User: How does a nanobody grip a protein surface where greasy side chains sit among charged ones? The target is a Bacteroides endonuclease/exonuclease/phosphatase family protein, possibly a single domain of it.

Target: MESNIEDYVFCATHQSLTPEDQFLAVPLIEKALQNVDKPIFMAGDMNSAPASAPQLELAKHFATLNDTTSYTFPADRPNRCIDYIYGYSKNGYRFDVQYRKVIEDTISSDHRPVQVIVQVKGK

Starting nanobody: QVQLVESGGGSVQAGGSLRLSCAASGYTDNIKVIAWFRQAPGKGDERVAVIEIDDGSTNYADSVKGRFTISQDNAKNTVYLQMNSLKPEDTALYYCASVTLTPDYIISFNWGQGTQVTVSS

Expert: It has to cover the hydrocarbon without burying charges that lack partners. All structures and outcomes here are computed, not measured, and numbering runs sequentially along each chain, with no antibody scheme.

At the start, the binder's Val33, Ala35, Phe37, Val50 and Val99 gather around Leu28 on a target helix, and its Glu52 forms a salt bridge with target Lys31. Its CDR3 loop runs past target Val9, Cys11 and Ala12. Each mutant is compared with the baseline, the best design so far.

User: What is your verdict on I106L/F109L: a help, a hindrance or neither?

Expert: A predicted help, so both CDR3 substitutions enter the baseline. Binder Leu106 rests against target Ala12 and His14, which isoleucine only grazes. Binder Leu109 keeps phenylalanine's contacts with target Leu17 and Ala25, but gives up Leu28 and a backbone hydrogen bond to Gln15. Better packing at 106 may outweigh those losses, though neither substitution is tested alone.

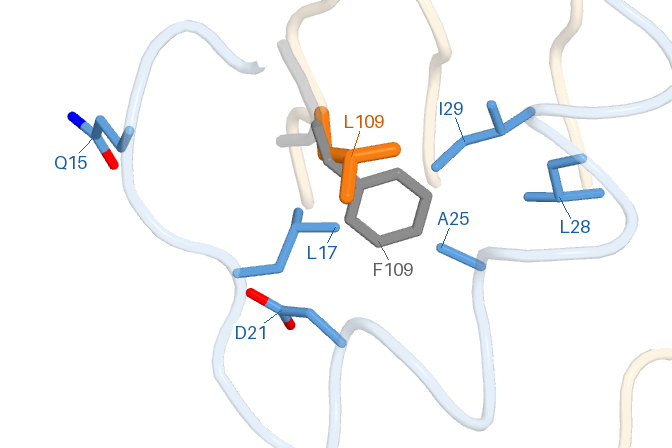
F109L near target Gln15, Leu17, Ala25 and Leu28, with the old side chain gray, the new one orange and target residues blue. These views use one predicted model apiece and draw its polar contacts as dashes; the discussion ignores those that don't recur across predictions.

User: What consequence does K32T/L101T have for binding?

Expert: Predicted binding becomes much weaker. In the baseline, binder Lys32 in CDR1 touches target Ala32, and binder Leu101 in CDR3 touches target Leu33. The mutant has no reliable pose. Threonine may be too short and polar for these hydrophobic contacts, but either position could be responsible.

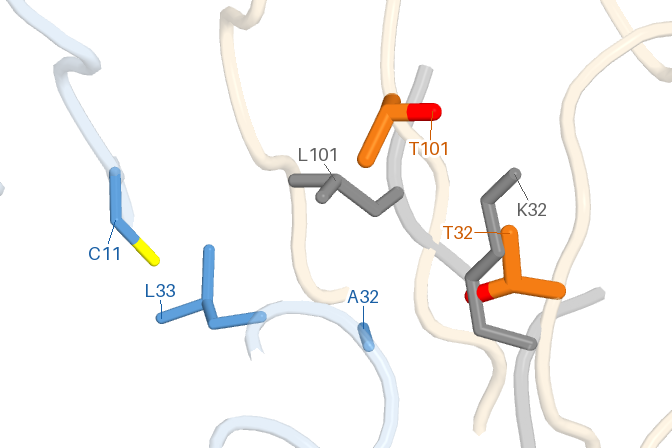
K32T/L101T beside target Cys11, Ala32 and Leu33.

User: Is Y105R worse at binding than the baseline?

Expert: Yes, it is predicted to be worse. Binder Tyr105 in CDR3 lies against target Val9 and Cys11 and makes a backbone hydrogen bond with Ala12. With arginine, no dependable pose emerges. A long, charged side chain may suit this spot poorly, though there are no new contacts to confirm that.

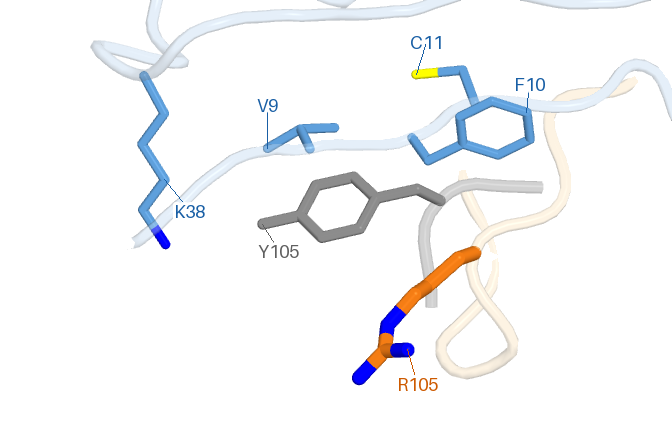
Y105R laid onto the earlier pose, near target Val9, Phe10, Cys11 and Lys38.

User: Is Y105V/L106I a gain or a loss?

Expert: Seemingly a large loss in predicted binding. It replaces the same tyrosine and undoes the binder leucine that meets target Ala12 and His14, and the placement is again uncertain. Both new residues branch at the beta carbon, right beside the backbone, which may restrict how the loop settles.

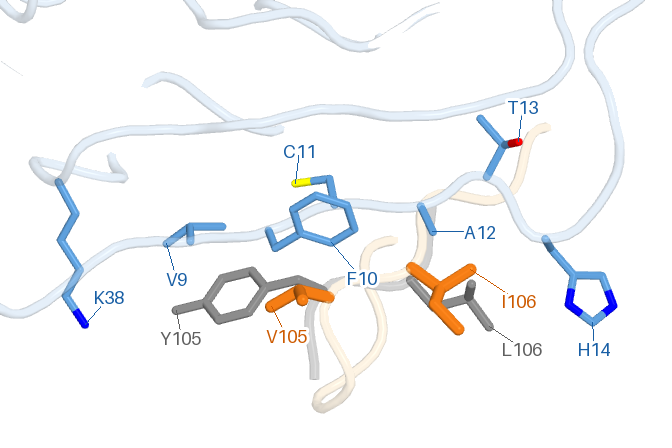
Y105V/L106I laid onto the earlier pose, near target Val9, Cys11, Ala12 and His14.

User: Is it true, as my colleague thinks, that Y105N binds more poorly than the baseline?

Expert: No, it is predicted to bind far more strongly, and it becomes the baseline. CDR3 changes partners, leaving target Val9, Cys11 and Ala12. Binder Asn105 contacts target Lys38 and Ile40, hydrogen-bonds to the backbone of Pro39, and pairs its own backbone with that of Phe41 on a target strand.

Binder Leu101 also gains target Val36 and Ile40, and binder Leu106 gains Phe41, while contacts with target Pro27 and Lys31 drop away. The small amide probably favors this arrangement by making a hydrogen bond at close range, which valine's side chain cannot do and bulky tyrosine or arginine may lack room for.

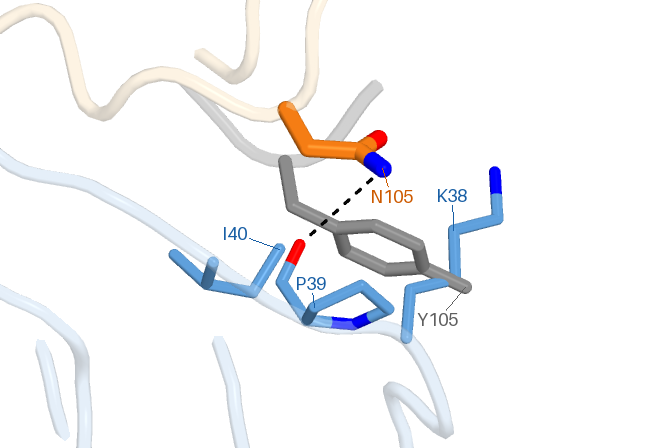
Y105N with the old binder laid onto the new pose, near target Lys38, Pro39 and Ile40.

User: Is I107L likely to be harmful?

Expert: Yes, the prediction is much worse. Binder Ile107 in CDR3 nestles among target Ile29, Ile40, Met42 and Phe62, with a backbone hydrogen bond to Phe41. Leucine keeps Ile29 but otherwise moves to target Cys11 and Leu33, bonding with the backbones of Phe10 and Ala12. Binder Leu106 loses target Phe41 and Met42 too. The two residues are isomers, so shape seems to matter more than greasiness.

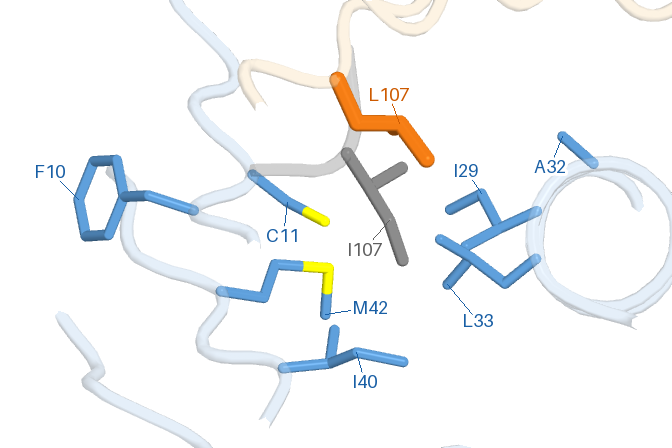
I107L among target Phe10, Cys11, Ile29, Leu33, Ile40 and Met42.

User: Does V33Y help, hinder or do neither?

Expert: It is predicted to hinder greatly. Binder Val33 in CDR1 touches target Lys31 and Ala32. Tyrosine adds Leu28, but the pose shifts, and the binder's Ala35, Asp45 and Val99 lose contacts along the helix. Binder Asp45 also nears target Asp21, a like charge. The ring probably needs more room than this spot offers.

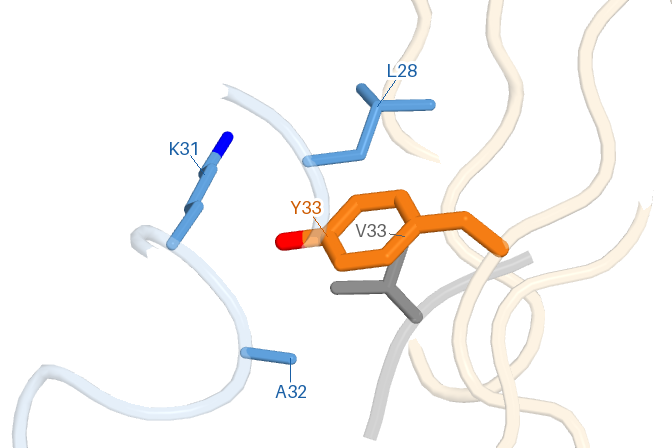
V33Y against target Leu28, Lys31 and Ala32.

User: What does K32D/L101D do to binding?

Expert: Predicted binding becomes far weaker. Binder Asp32 only brushes target Ala32, and binder Asp101 loses leucine's hold on target Leu33, Val36 and Ile40. The nanobody shifts, and its Asn105 loses the bond to target Pro39. Carboxylates are costly to strip of water against hydrocarbon, a plausible cause at either position.

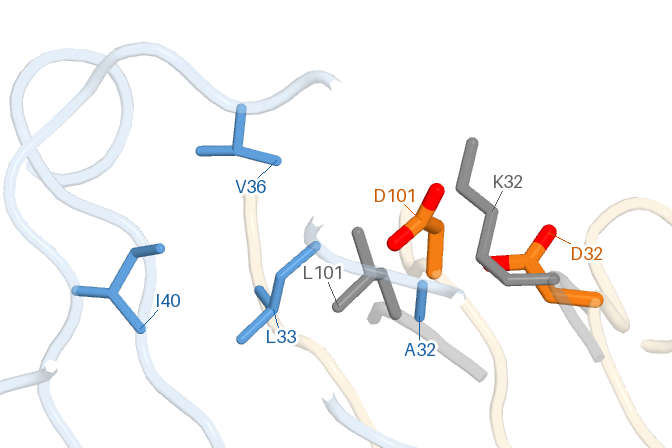
K32D/L101D near target Ala32, Leu33, Val36 and Ile40.

User: Is V99I worse than the baseline?

Expert: Yes, far worse by prediction. Binder Val99 in CDR3 meets target Leu28, Ile29 and Ala32, whereas isoleucine misses Ala32. Binder Leu109 loses its backbone bond to target Gln15, and binder Asp45 again approaches target Asp21. Even one extra carbon may overfill this space.

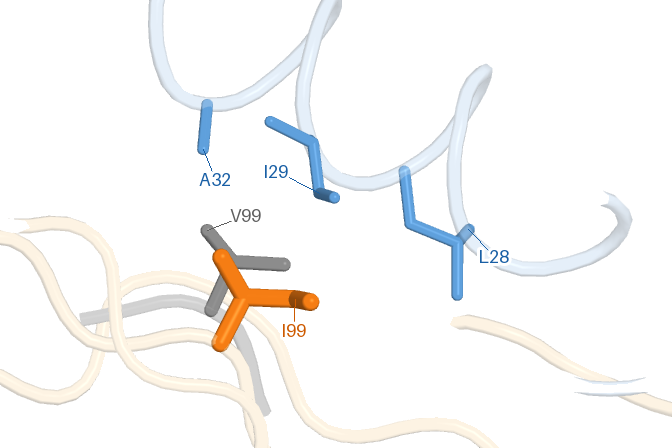
V99I against target Leu28, Ile29 and Ala32.

User: Would you call N59Y a gain or a loss?

Expert: Seemingly a wash in the predictions, so the baseline stands. Binder Asn59 in CDR2 scarcely reaches target Lys31, while tyrosine lies against it. Touching a flexible lysine, probably at the rim of the interface, appears to add little.

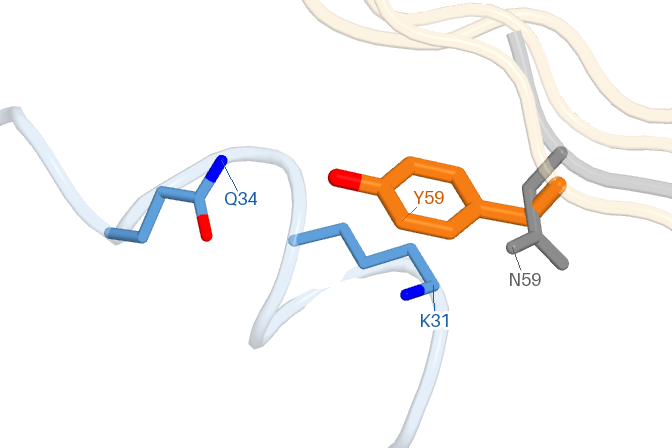
N59Y near target Lys31 and Gln34.

User: My colleague thinks N59W/L101I binds more poorly than the baseline. Is that so?

Expert: No, predicted binding is stronger, and both substitutions are carried forward. Binder Trp59 has no stable target contact. Binder Ile101 meets the same target Leu33, Val36 and Ile40 as leucine, and framework Arg47 of the binder regains target Pro27. Isoleucine may fit more snugly, but the contacts do not clearly explain the gain or assign it to either substitution.

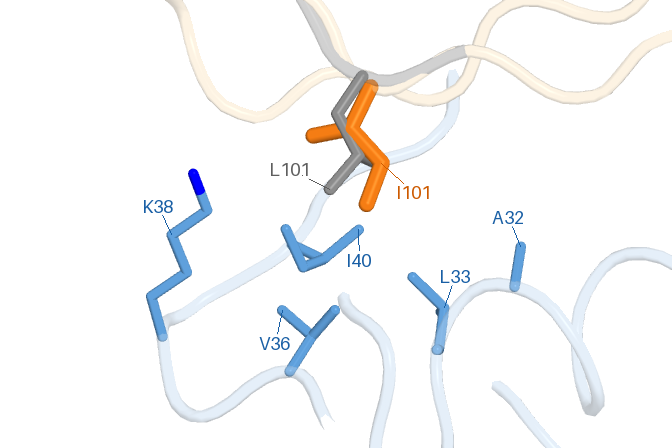
L101I among target Ala32, Leu33, Val36 and Ile40.

User: Is K32M/I107L likely to do harm?

Expert: Yes, it is predicted to be worse. Binder Met32 touches target Ala32 as lysine does. Binder Leu107 keeps the backbone pairing with target Phe41 this time and adds Leu33, but loses Phe62 and a backbone bond to Gln15. Binder Asn105 also loses a hydrogen bond to target Lys38. Leucine is the likelier cause, given its earlier result alone.

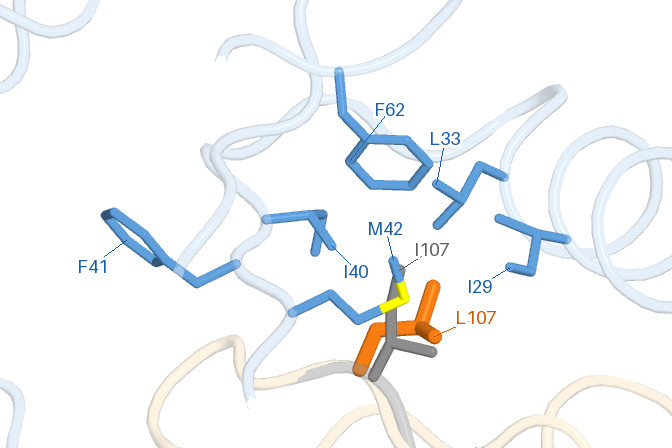
I107L among target Ile29, Leu33, Ile40, Phe41, Met42 and Phe62.

User: What is the verdict on V33Q/L106W?

Expert: A major hindrance to predicted binding. Binder Gln33 hydrogen-bonds to the backbone of target Leu28 but loses valine's contact with Lys31. Binder Trp106 extends beyond leucine's partners, target Phe41 and Met42, to Phe10 and Ala43. Meanwhile binder Lys32 loses target Ala32, and binder Ile101 loses target Ile40. Either larger side chain may be displacing its neighbors.

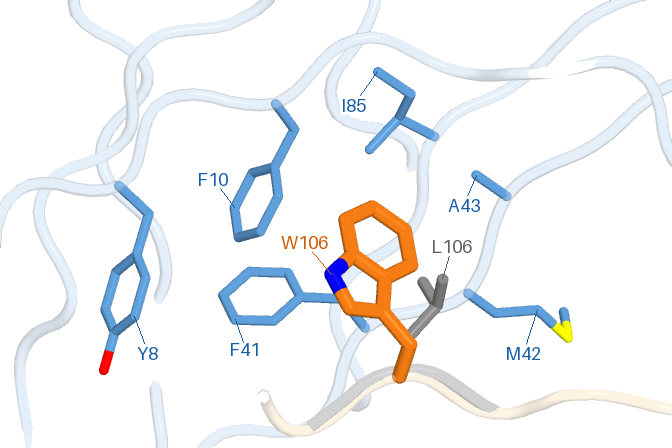
L106W near target Phe10, Phe41, Met42 and Ala43.

User: How does K32G/V33I affect binding?

Expert: Binding is expected to become much weaker. Binder Gly32 has no side chain to reach target Ala32. Binder Ile33 keeps valine's partners, target Leu28, Lys31 and Ala32, yet binder Ile101 loses target Ile40 and binder Trp111 loses target Leu24. A looser CDR1 or crowding at 33 could each explain it.

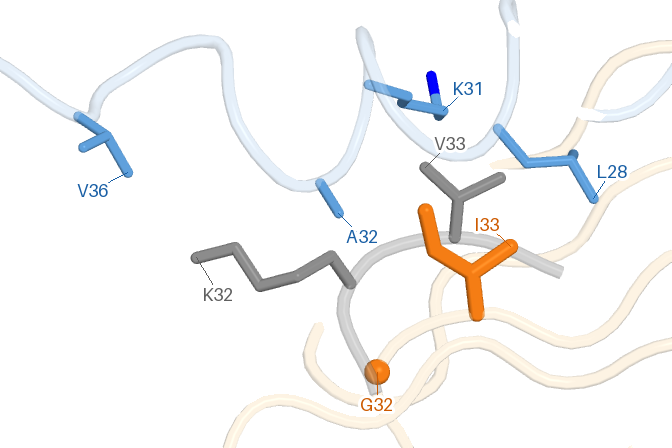
K32G/V33I beside target Leu28, Lys31, Ala32 and Val36.

User: Is K32M/D104R worse than the baseline?

Expert: No, they are predicted to be comparable, and the baseline stays. Binder Met32 preserves the contact with target Ala32, suggesting that lysine's long carbon chain matters more than its charge. In CDR3, binder Asp104 has no stable partner, and arginine only skims target Val9 and Phe10, which may be why reversing the charge is tolerated.

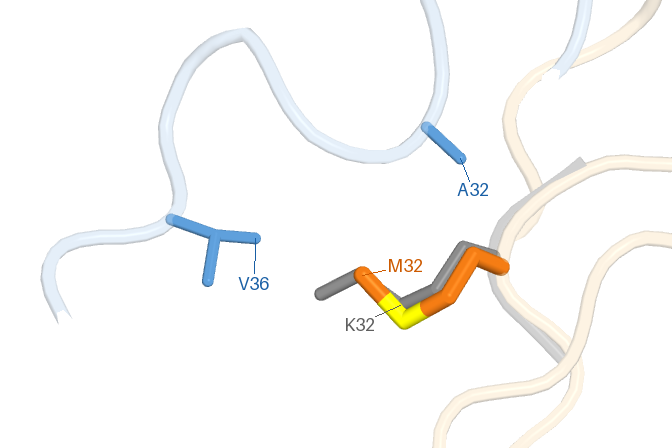
K32M near target Ala32 and Val36.

User: Is K32I/N105V a gain or a loss?

Expert: Seemingly a heavy loss in predicted binding, with no trustworthy pose. Valine cannot make binder Asn105's side-chain hydrogen bonds to target Lys38 and the Pro39 backbone. That is a likely cause, though isoleucine may also fit target Ala32 less well than binder Lys32 does.

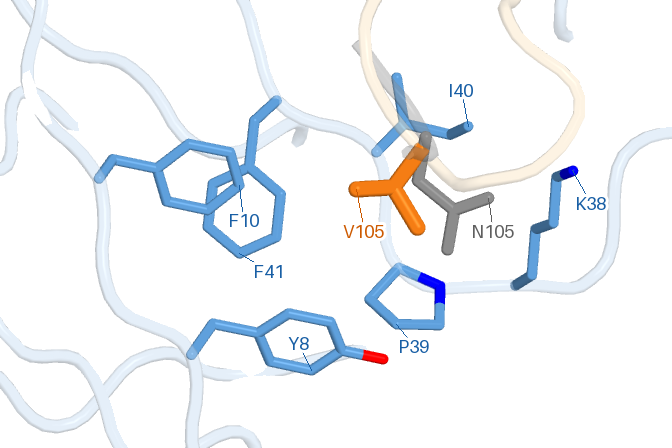
N105V near target Lys38, Pro39, Ile40 and Phe41.

User: Which design is best overall?

Expert: The one carrying N59W/L101I/Y105N/I106L/F109L. It is predicted to bind far better than the start, with moderate confidence in the modelled interface.

Final nanobody: QVQLVESGGGSVQAGGSLRLSCAASGYTDNIKVIAWFRQAPGKGDERVAVIEIDDGSTWYADSVKGRFTISQDNAKNTVYLQMNSLKPEDTALYYCASVTITPDNLISLNWGQGTQVTVSS

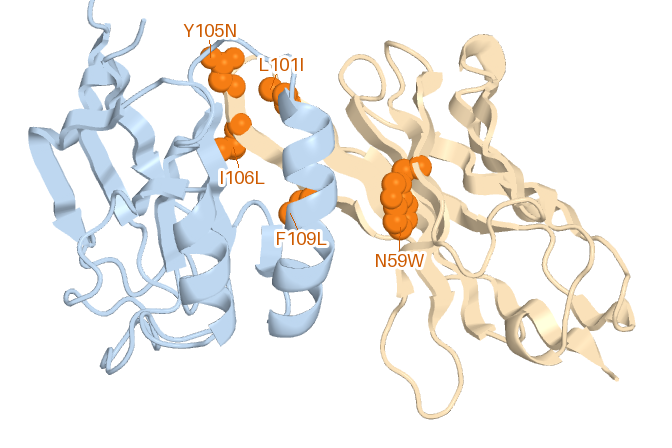
The final complex, with the target pale blue, the binder pale orange and the side chains that differ from the start as orange spheres.

User: What does this target want from a binder?

Expert: The predictions favor a close fit to both its helix and its neighboring strand. At the helix, they favor compact valines at binder positions 33 and 99 against target Leu28 and Ala32, and a long, unbranched lysine or methionine at 32. Binder Phe37 and Trp111 cover target Leu24, while Leu109 meets target Leu17, Ala25 and Ile29.

Toward the strand, they favor binder Asn105 bonding with target Lys38 and Pro39, and the backbones of binder 105 and 107 pairing with target Phe41. Aliphatic side chains complete the binder's grip: Ile101 against target Leu33, Val36 and Ile40, Leu106 against Phe41 and Met42, and Ile107 among Ile29, Ile40, Met42 and Phe62.

Binder positions 59 and 104 appear more forgiving. The predictions argue against extra bulk at 33 or 99, leucine at 107, and giving up the amide at 105. On the less certain evidence of paired substitutions, they also disfavor short or branched residues at 32, polar ones at 101 and tryptophan at 106.